# Designing a minibinder against a DUF1488 protein

The target is a DUF1488 domain-containing protein from Burkholderiaceae.

Target sequence: MEDSLLLEGNGYYCHCSVFEVKPGAWEASVLFERKSDHATGKTLIDGKRHKLSATFASRDEAMQAVSKYALDHAARDDTGL

Starting minibinder: HERNASGFSEEEERRFLKRVRKLYRKNLDLLDRTRPVTRKFINYLFDKVENALKILSSEEAAELLEEARRKREEYLRRQ

The predicted pose of the binder on its target:
Amino acid sequence: MEDSLLLEGNGYYCHCSVFEVKPGAWEASVLFERKSDHATGKTLIDGKRHKLSATFASRDEAMQAVSKYALDHAARDDTGL
Amino acid sequence: HERNASGFSEEEERRFLKRVRKLYRKNLDLLDRTRPVTRKFINYLFDKVENALKILSSEEAAELLEEARRKREEYLRRQ
């Protein structure tokens, strides 16, 4: 089962995802996308995905970590876009 | 934001529609596996697909746009 959370900050959509890769081990990633790119239809502009290198013991820990990561990086324009 | 004129050749439109259809199906699969699903998340996913389809002129694009609009309402009602 995949859990997703959509966050916004500094003109970005931040689509956070967490997955349990084995019992008690969760991974997390965030897809950054400029809101302006999301709105355009012409090119289906892809966002930039960041995968956190850590694993987490629980779903809530994974989601909290990637949410903080996403908002911090979006605020600093450190998304790779 | 760009809404109307396509600069696509017939072949380019076909390839682009194929990409949009793939994204649409991926989004449906994601919505079926995601908990919780919010109205904001539904709208986020469908906005991109519908905006892409609106610039195309083929009958196939129009049919997919109508299907996508029906599916969006379906997911919003489940909220």

All structures and shifts in binding described here come from a computer model's assessment of predicted interfaces, not from measurements.

## Binder contacts with the target's loop and strands

The first variant, N51Q+A52L, alters helix 2 of the starting design, which serves as the reference until something outranks it. The binder's Asn51 hydrogen-bonds to the backbone of target Ala39, and its Ala52 rests against Gly41 and Leu44 in a target loop. Predicted binding is far weaker. The model finds no reliable arrangement for the complex, perhaps because longer side chains crowd a close approach to the loop.

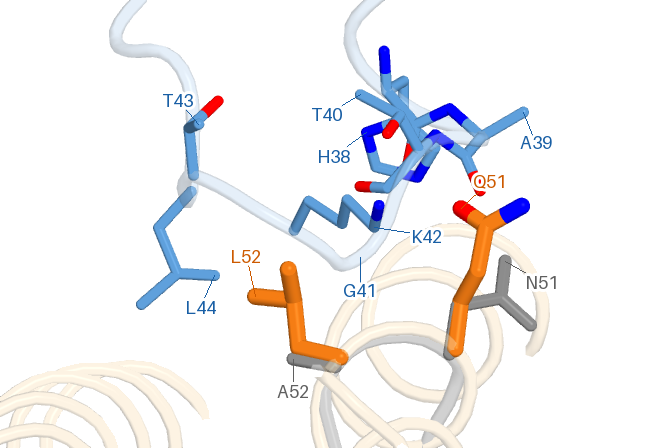
N51Q+A52L is laid onto the reference pose beside target residues Ala39 to Leu44, with old side chains gray, new ones orange and target residues blue. In every panel, a dashed line is a polar contact in that particular model; the text follows the consensus of the predictions, so the two can differ.

In N4R+E10P+T34S, only the binder's Thr34 starts with a steady contact, against target Ser4. The variant ranks about level with the reference and is not kept. Binder Ser34 grazes target Glu2 and Ser4, while the other new residues make no lasting contact. Threonine's methyl group appears dispensable.

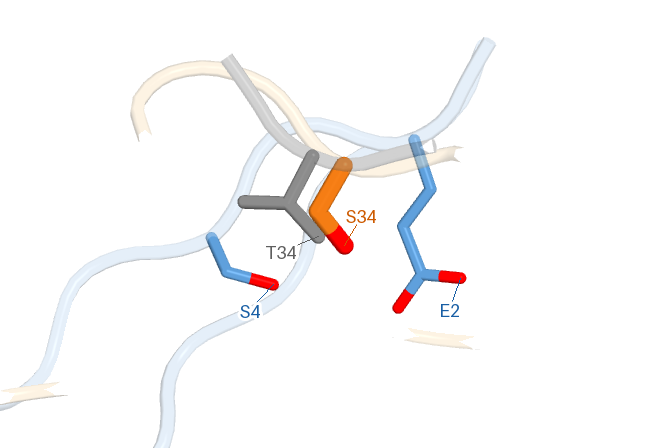
T34S is shown with target Glu2 and Ser4.

R19T+L30S changes helix 1. Binder Arg19 hydrogen-bonds to the backbone of target Thr43 and Leu44 and lies against the latter, while binder Leu30 brushes target Glu2, Ser4 and His15. The variant ranks much lower, with no dependable docking. Threonine probably cannot reach the loop as arginine does, although serine could also weaken the helix.

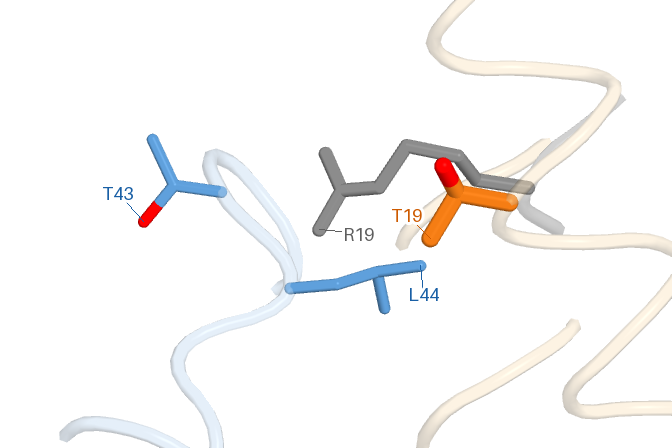
R19T is shown with target Thr43 and Leu44.

## Helix 2 and the adjoining binder loop

K40F+Y44E+N51D replaces the binder's Lys40, which lies against target Leu6 and forms a salt bridge with target Glu8. It also replaces binder Tyr44, which contacts the target's Leu6, Tyr13 and His38 and hydrogen-bonds to its Glu33 and His38, and binder Asn51, the partner of target Ala39. Predicted binding is far weaker, and no convincing complex emerges. Removing a positive charge and an aromatic ring while adding acids plausibly suits this glutamate-bearing surface poorly.

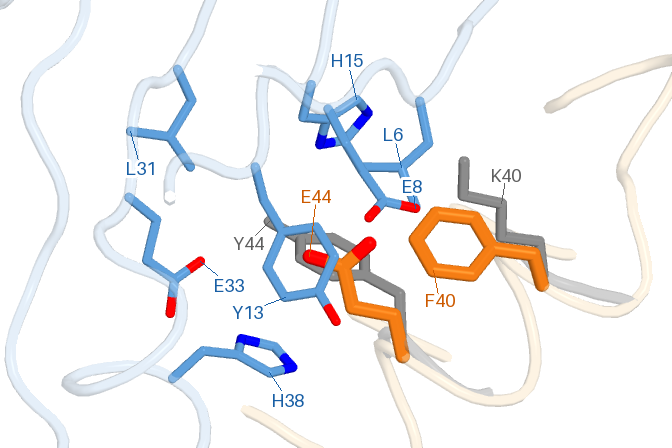
Y44E+K40F is laid onto the reference pose with target Leu6, Glu8, Tyr13, Glu33 and His38.

L23F+T34L+F41I alters three binder residues: Leu23 skims target Leu44, Thr34 meets target Ser4, and Phe41 lies over target Ser4 and His15. It ranks far lower, and its placement is uncertain. Isoleucine may be a poor substitute for a flat ring against the target's strands, but the two enlarged side chains could also interfere.

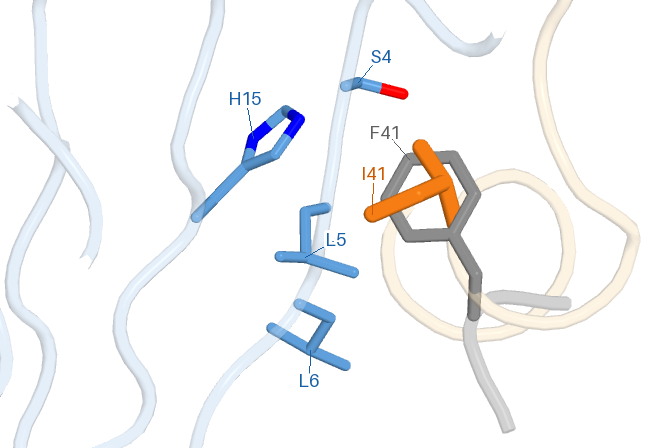
F41I is shown with target Ser4, Leu6 and His15.

F8L+T34S combines the binder's Phe8, in marginal contact with target Lys42, and its Thr34, beside target Ser4. Predicted binding is essentially unchanged, so the reference stands. Binder Leu8 has no steady partner, and Ser34 again only grazes the target. Neither original side chain seems to contribute much.

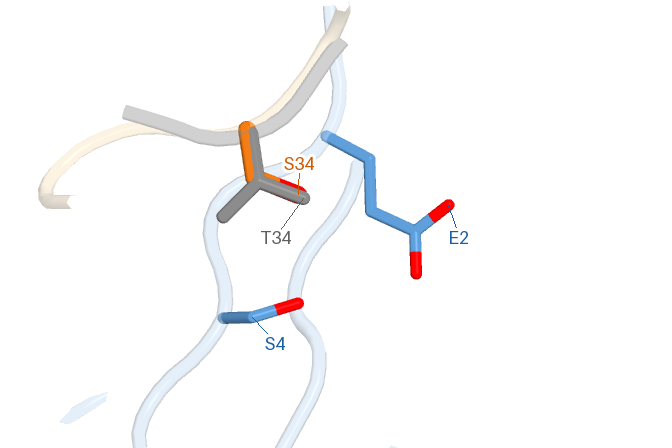
T34S is shown beside target Glu2 and Ser4.

In A5L+F41L+K48L, binder Ala5 has no regular contact, and binder Phe41 covers target Ser4 and His15. Binder Lys48 forms a salt bridge with target Glu33, lies against the target's His38 and Leu44, and hydrogen-bonds to the backbone of its Ile45. The variant falls far lower in rank and lacks a trustworthy pose. Leucine supplies neither a charge nor an aromatic face, and either loss could be responsible.

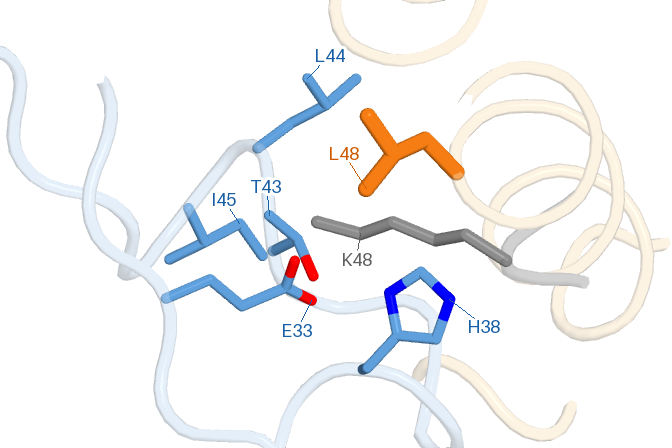
K48L is shown with target Glu33, His38, Leu44 and Ile45.

K26R+T34S pairs a change at binder Lys26, which has no steady target contact, with one at binder Thr34, which touches target Ser4. Its rank is comparable to that of the reference, which is retained. Binder Arg26 remains unengaged and Ser34 makes the same light contacts as before, consistent with both positions accepting conservative replacements.

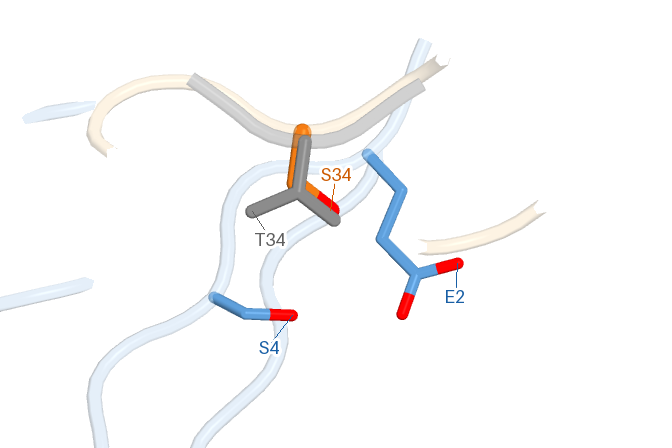
T34S is drawn with target Glu2 and Ser4.

F41A+A52V shrinks binder Phe41, over target Ser4 and His15, and enlarges binder Ala52, against target Gly41 and Leu44. Predicted binding is much weaker, with no well-defined complex. One change may leave a hollow over the strands while the other crowds the loop, though their effects cannot be separated.

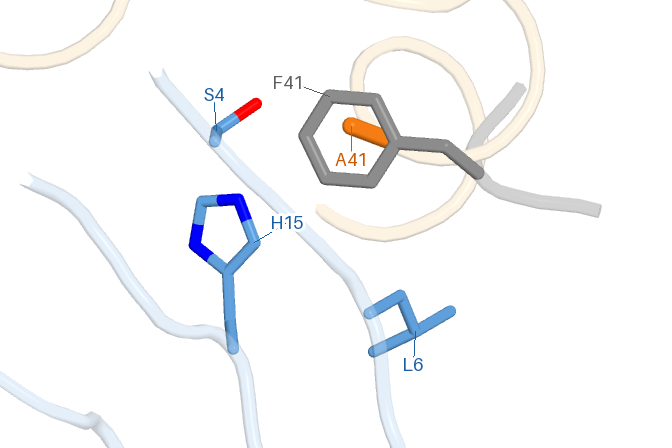
F41A is shown with target Ser4, Leu6 and His15.

## The binder's connecting loop and flanking helices

E2L+P36N changes the binder's Glu2 and Pro36, neither of which touches the target steadily. Predicted binding is stronger, and this variant becomes the reference. Binder Leu2 stays out of contact, while Asn36 brushes target Asp3 and Arg59. The neighboring binder Arg35 now lies against target Arg59 despite their like charges, and binder Arg19 loses its hydrogen bond to target Leu44. Removing proline may let the connecting loop settle differently, but the contacts do not clearly explain the gain.

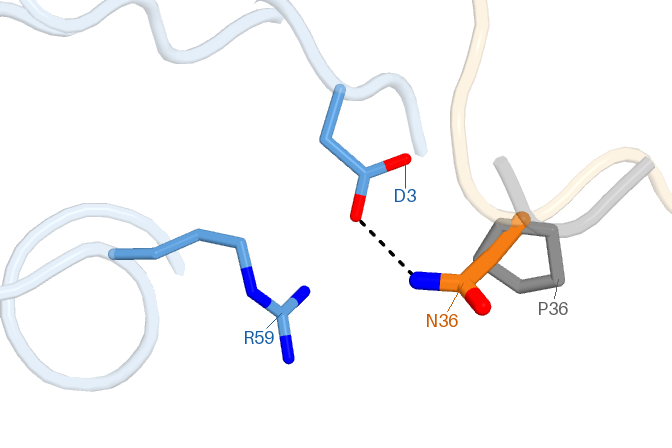
P36N is shown with target Asp3 and Arg59.

R33F+Y44V replaces binder Arg33, which forms a salt bridge with target Glu2, and binder Tyr44, which now touches target His15 as well as its earlier partners. The variant ranks far lower and cannot be docked with confidence. The likely costs are the lost charge pair and valine's inability to match tyrosine's broad ring and hydroxyl.

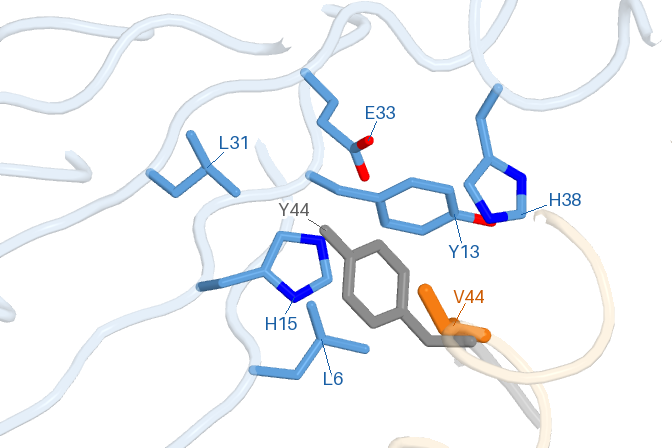
Y44V is shown with target Leu6, Tyr13, His15, Glu33 and His38.

L23I+N51R concerns two light contacts: binder Leu23 with target Leu44, and binder Asn51 with target His38 and Ala39. Predicted binding is far weaker. Yet binder Ile23 settles against target Leu44, binder Arg51 meets target Ala39, and binder Arg19 gains a salt bridge to target Asp46 and recovers its bond to target Leu44. Contacts between binder Arg35 and target Arg59, and between binder Tyr44 and target His15, disappear. This exchange does not readily account for so large a drop, a reminder that added contacts need not improve a design.

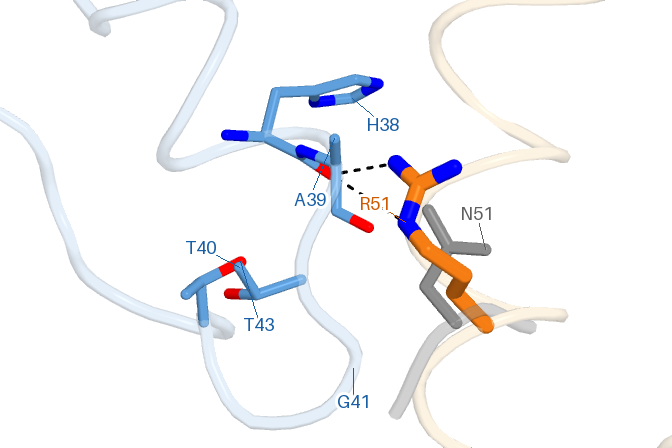
N51R is shown with target His38, Ala39, Gly41 and Thr43.

N27Y+L30I alters binder Asn27, which has no steady partner, and binder Leu30, which skims target Glu2, Ser4 and His15. The variant ranks higher and takes over as the reference. Binder Tyr27 makes no lasting contact, and Ile30 skims the same residues as leucine, so the contacts leave the improvement unexplained.

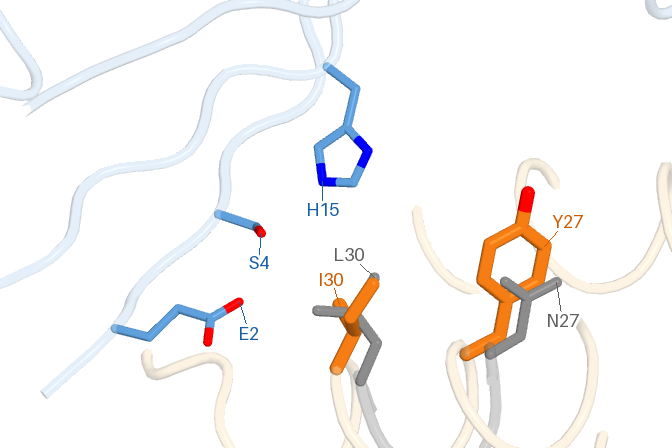
L30I+N27Y is shown with target Glu2, Ser4 and His15.

## The target's strand surface and loop edge

I30Y+F41Y puts tyrosines in place of binder Ile30, lightly touching target Glu2, Ser4 and His15, and binder Phe41, now lying on target Ser4, Leu6 and His15. Predicted binding is much weaker, without a credible pose. Both positions face the same patch, so the added bulk may not fit, or a hydroxyl may be buried without a partner.

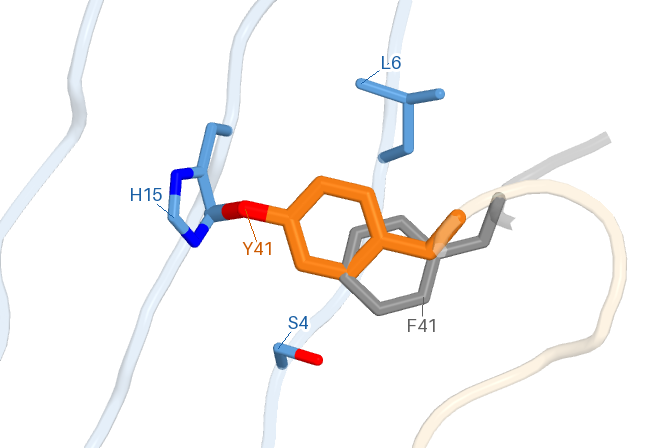
F41Y is shown with target Ser4, Leu6 and His15.

In V20I+A52P, binder Val20 starts in faint contact with target Leu44, and binder Ala52 against target Thr43. The variant ranks far lower, and the model cannot place it reliably. Proline lacks the backbone hydrogen that a helix needs and may distort helix 2 beside the target loop, although the larger isoleucine could contribute.

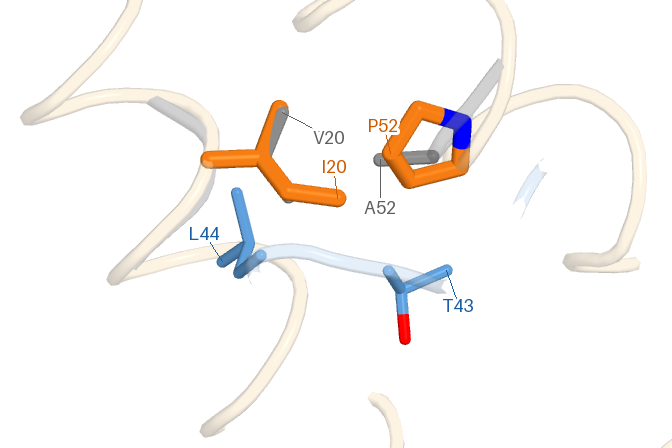
A52P+V20I is laid onto the reference pose with target Thr43 and Leu44.

K40Y+N51L replaces binder Lys40, which touches target Leu6 and pairs with target Glu8, and binder Asn51, now against target Gly41. Predicted binding drops to a far weaker level, with no settled arrangement. As with phenylalanine earlier, an aromatic residue at binder position 40 cannot form the salt bridge, and leucine may also suit the exposed loop backbone poorly.

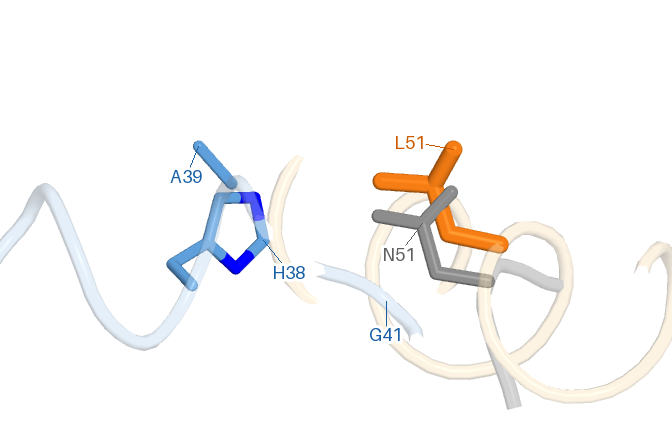
N51L is shown with target His38, Ala39 and Gly41.

Y44F+D47N+N51L removes the hydroxyl from binder Tyr44, which hydrogen-bonds to target Glu33 amid its extensive contacts. It also alters binder Asp47, grazing target His38, and binder Asn51, against target Gly41. The variant ranks much lower. The binder shifts, its Phe44 keeps only target Tyr13 and His38, and its Asn47 and Leu51 have no steady partners. Binder Tyr27 now hydrogen-bonds to target Glu33, but binder Lys40 loses its salt bridge. The hydroxyl may help hold the binder in register, though it is not tested alone.

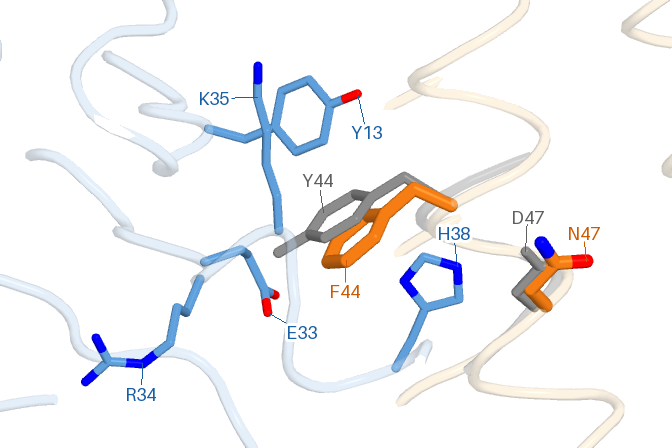
Y44F+D47N is shown with the old binder laid onto the new pose, beside target Tyr13, Glu33 and His38.

F8L+I30E+N36R changes three binder residues: Phe8 now has no steady contact, Ile30 skims target Glu2, Ser4 and His15, and Asn36 brushes target Asp3. Predicted binding is stronger, and all three changes are carried forward. Binder Glu30 lies against target Ser4 and hydrogen-bonds to it and to target His15, while binder Leu8 and Arg36 have no stable contacts. Elsewhere, binder Asp47 gains contact with target His38 and binder Ala52 with target Leu44, while binder Phe16 leaves target Thr43. A carboxylate suits serine and histidine donors, making I30E the most plausible contributor, though no variant isolates it.

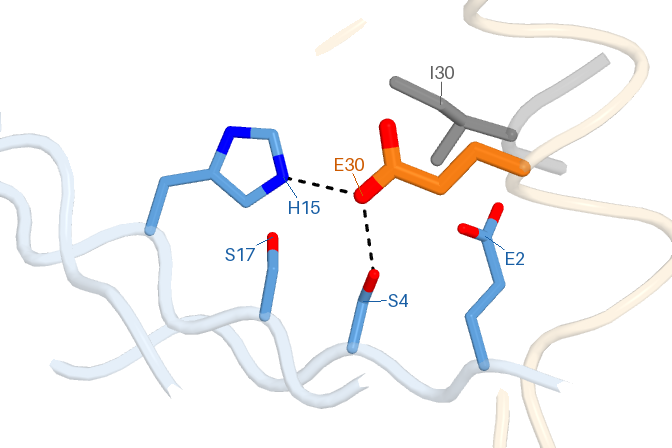
I30E is shown with target Glu2, Ser4, His15 and Ser17.

## What the target asks of a binder

The best design carries E2L+F8L+N27Y+L30E+P36R relative to the start. It ranks far higher than the starting design, and its interface is predicted with confidence.

Final minibinder: HLRNASGLSEEEERRFLKRVRKLYRKYLDELDRTRRVTRKFINYLFDKVENALKILSSEEAAELLEEARRKREEYLRRQ

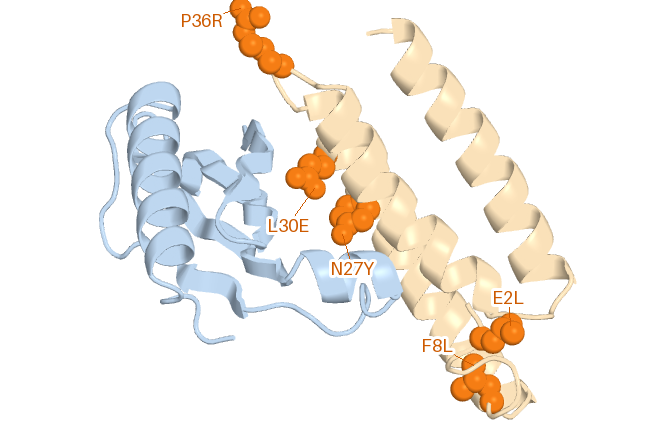
The final complex has the target in pale blue, the binder in pale orange, and side chains that differ from the start as orange spheres.

The predictions favor an aromatic center on helix 2. Binder Phe41 covers target Ser4, Leu6 and His15, while binder Tyr44 spans target Leu6, Tyr13, His15 and His38 and hydrogen-bonds to target Glu33. Positive charges flank them, with binder Lys40 pairing with target Glu8 and binder Lys48 with target Glu33.

At the target loop, the model favors keeping the binder's compact Asn51 and Ala52, with its hydrophobic Phe16, Val20 and Leu23 gathered around target Leu44. The gains come around the periphery. They accompany a hydrogen-bond acceptor at binder position 30, facing target Ser4 and His15, and a connecting loop without Pro36, in which binder Arg35 ultimately reaches target Asp3 and Asp60.

The predictions disfavor replacing either central aromatic residue, even with a close relative, exchanging the flanking lysines for uncharged groups, or putting bulk or proline at the loop contact. Because every variant combines changes, these preferences are inferred from recurring patterns rather than established one residue at a time.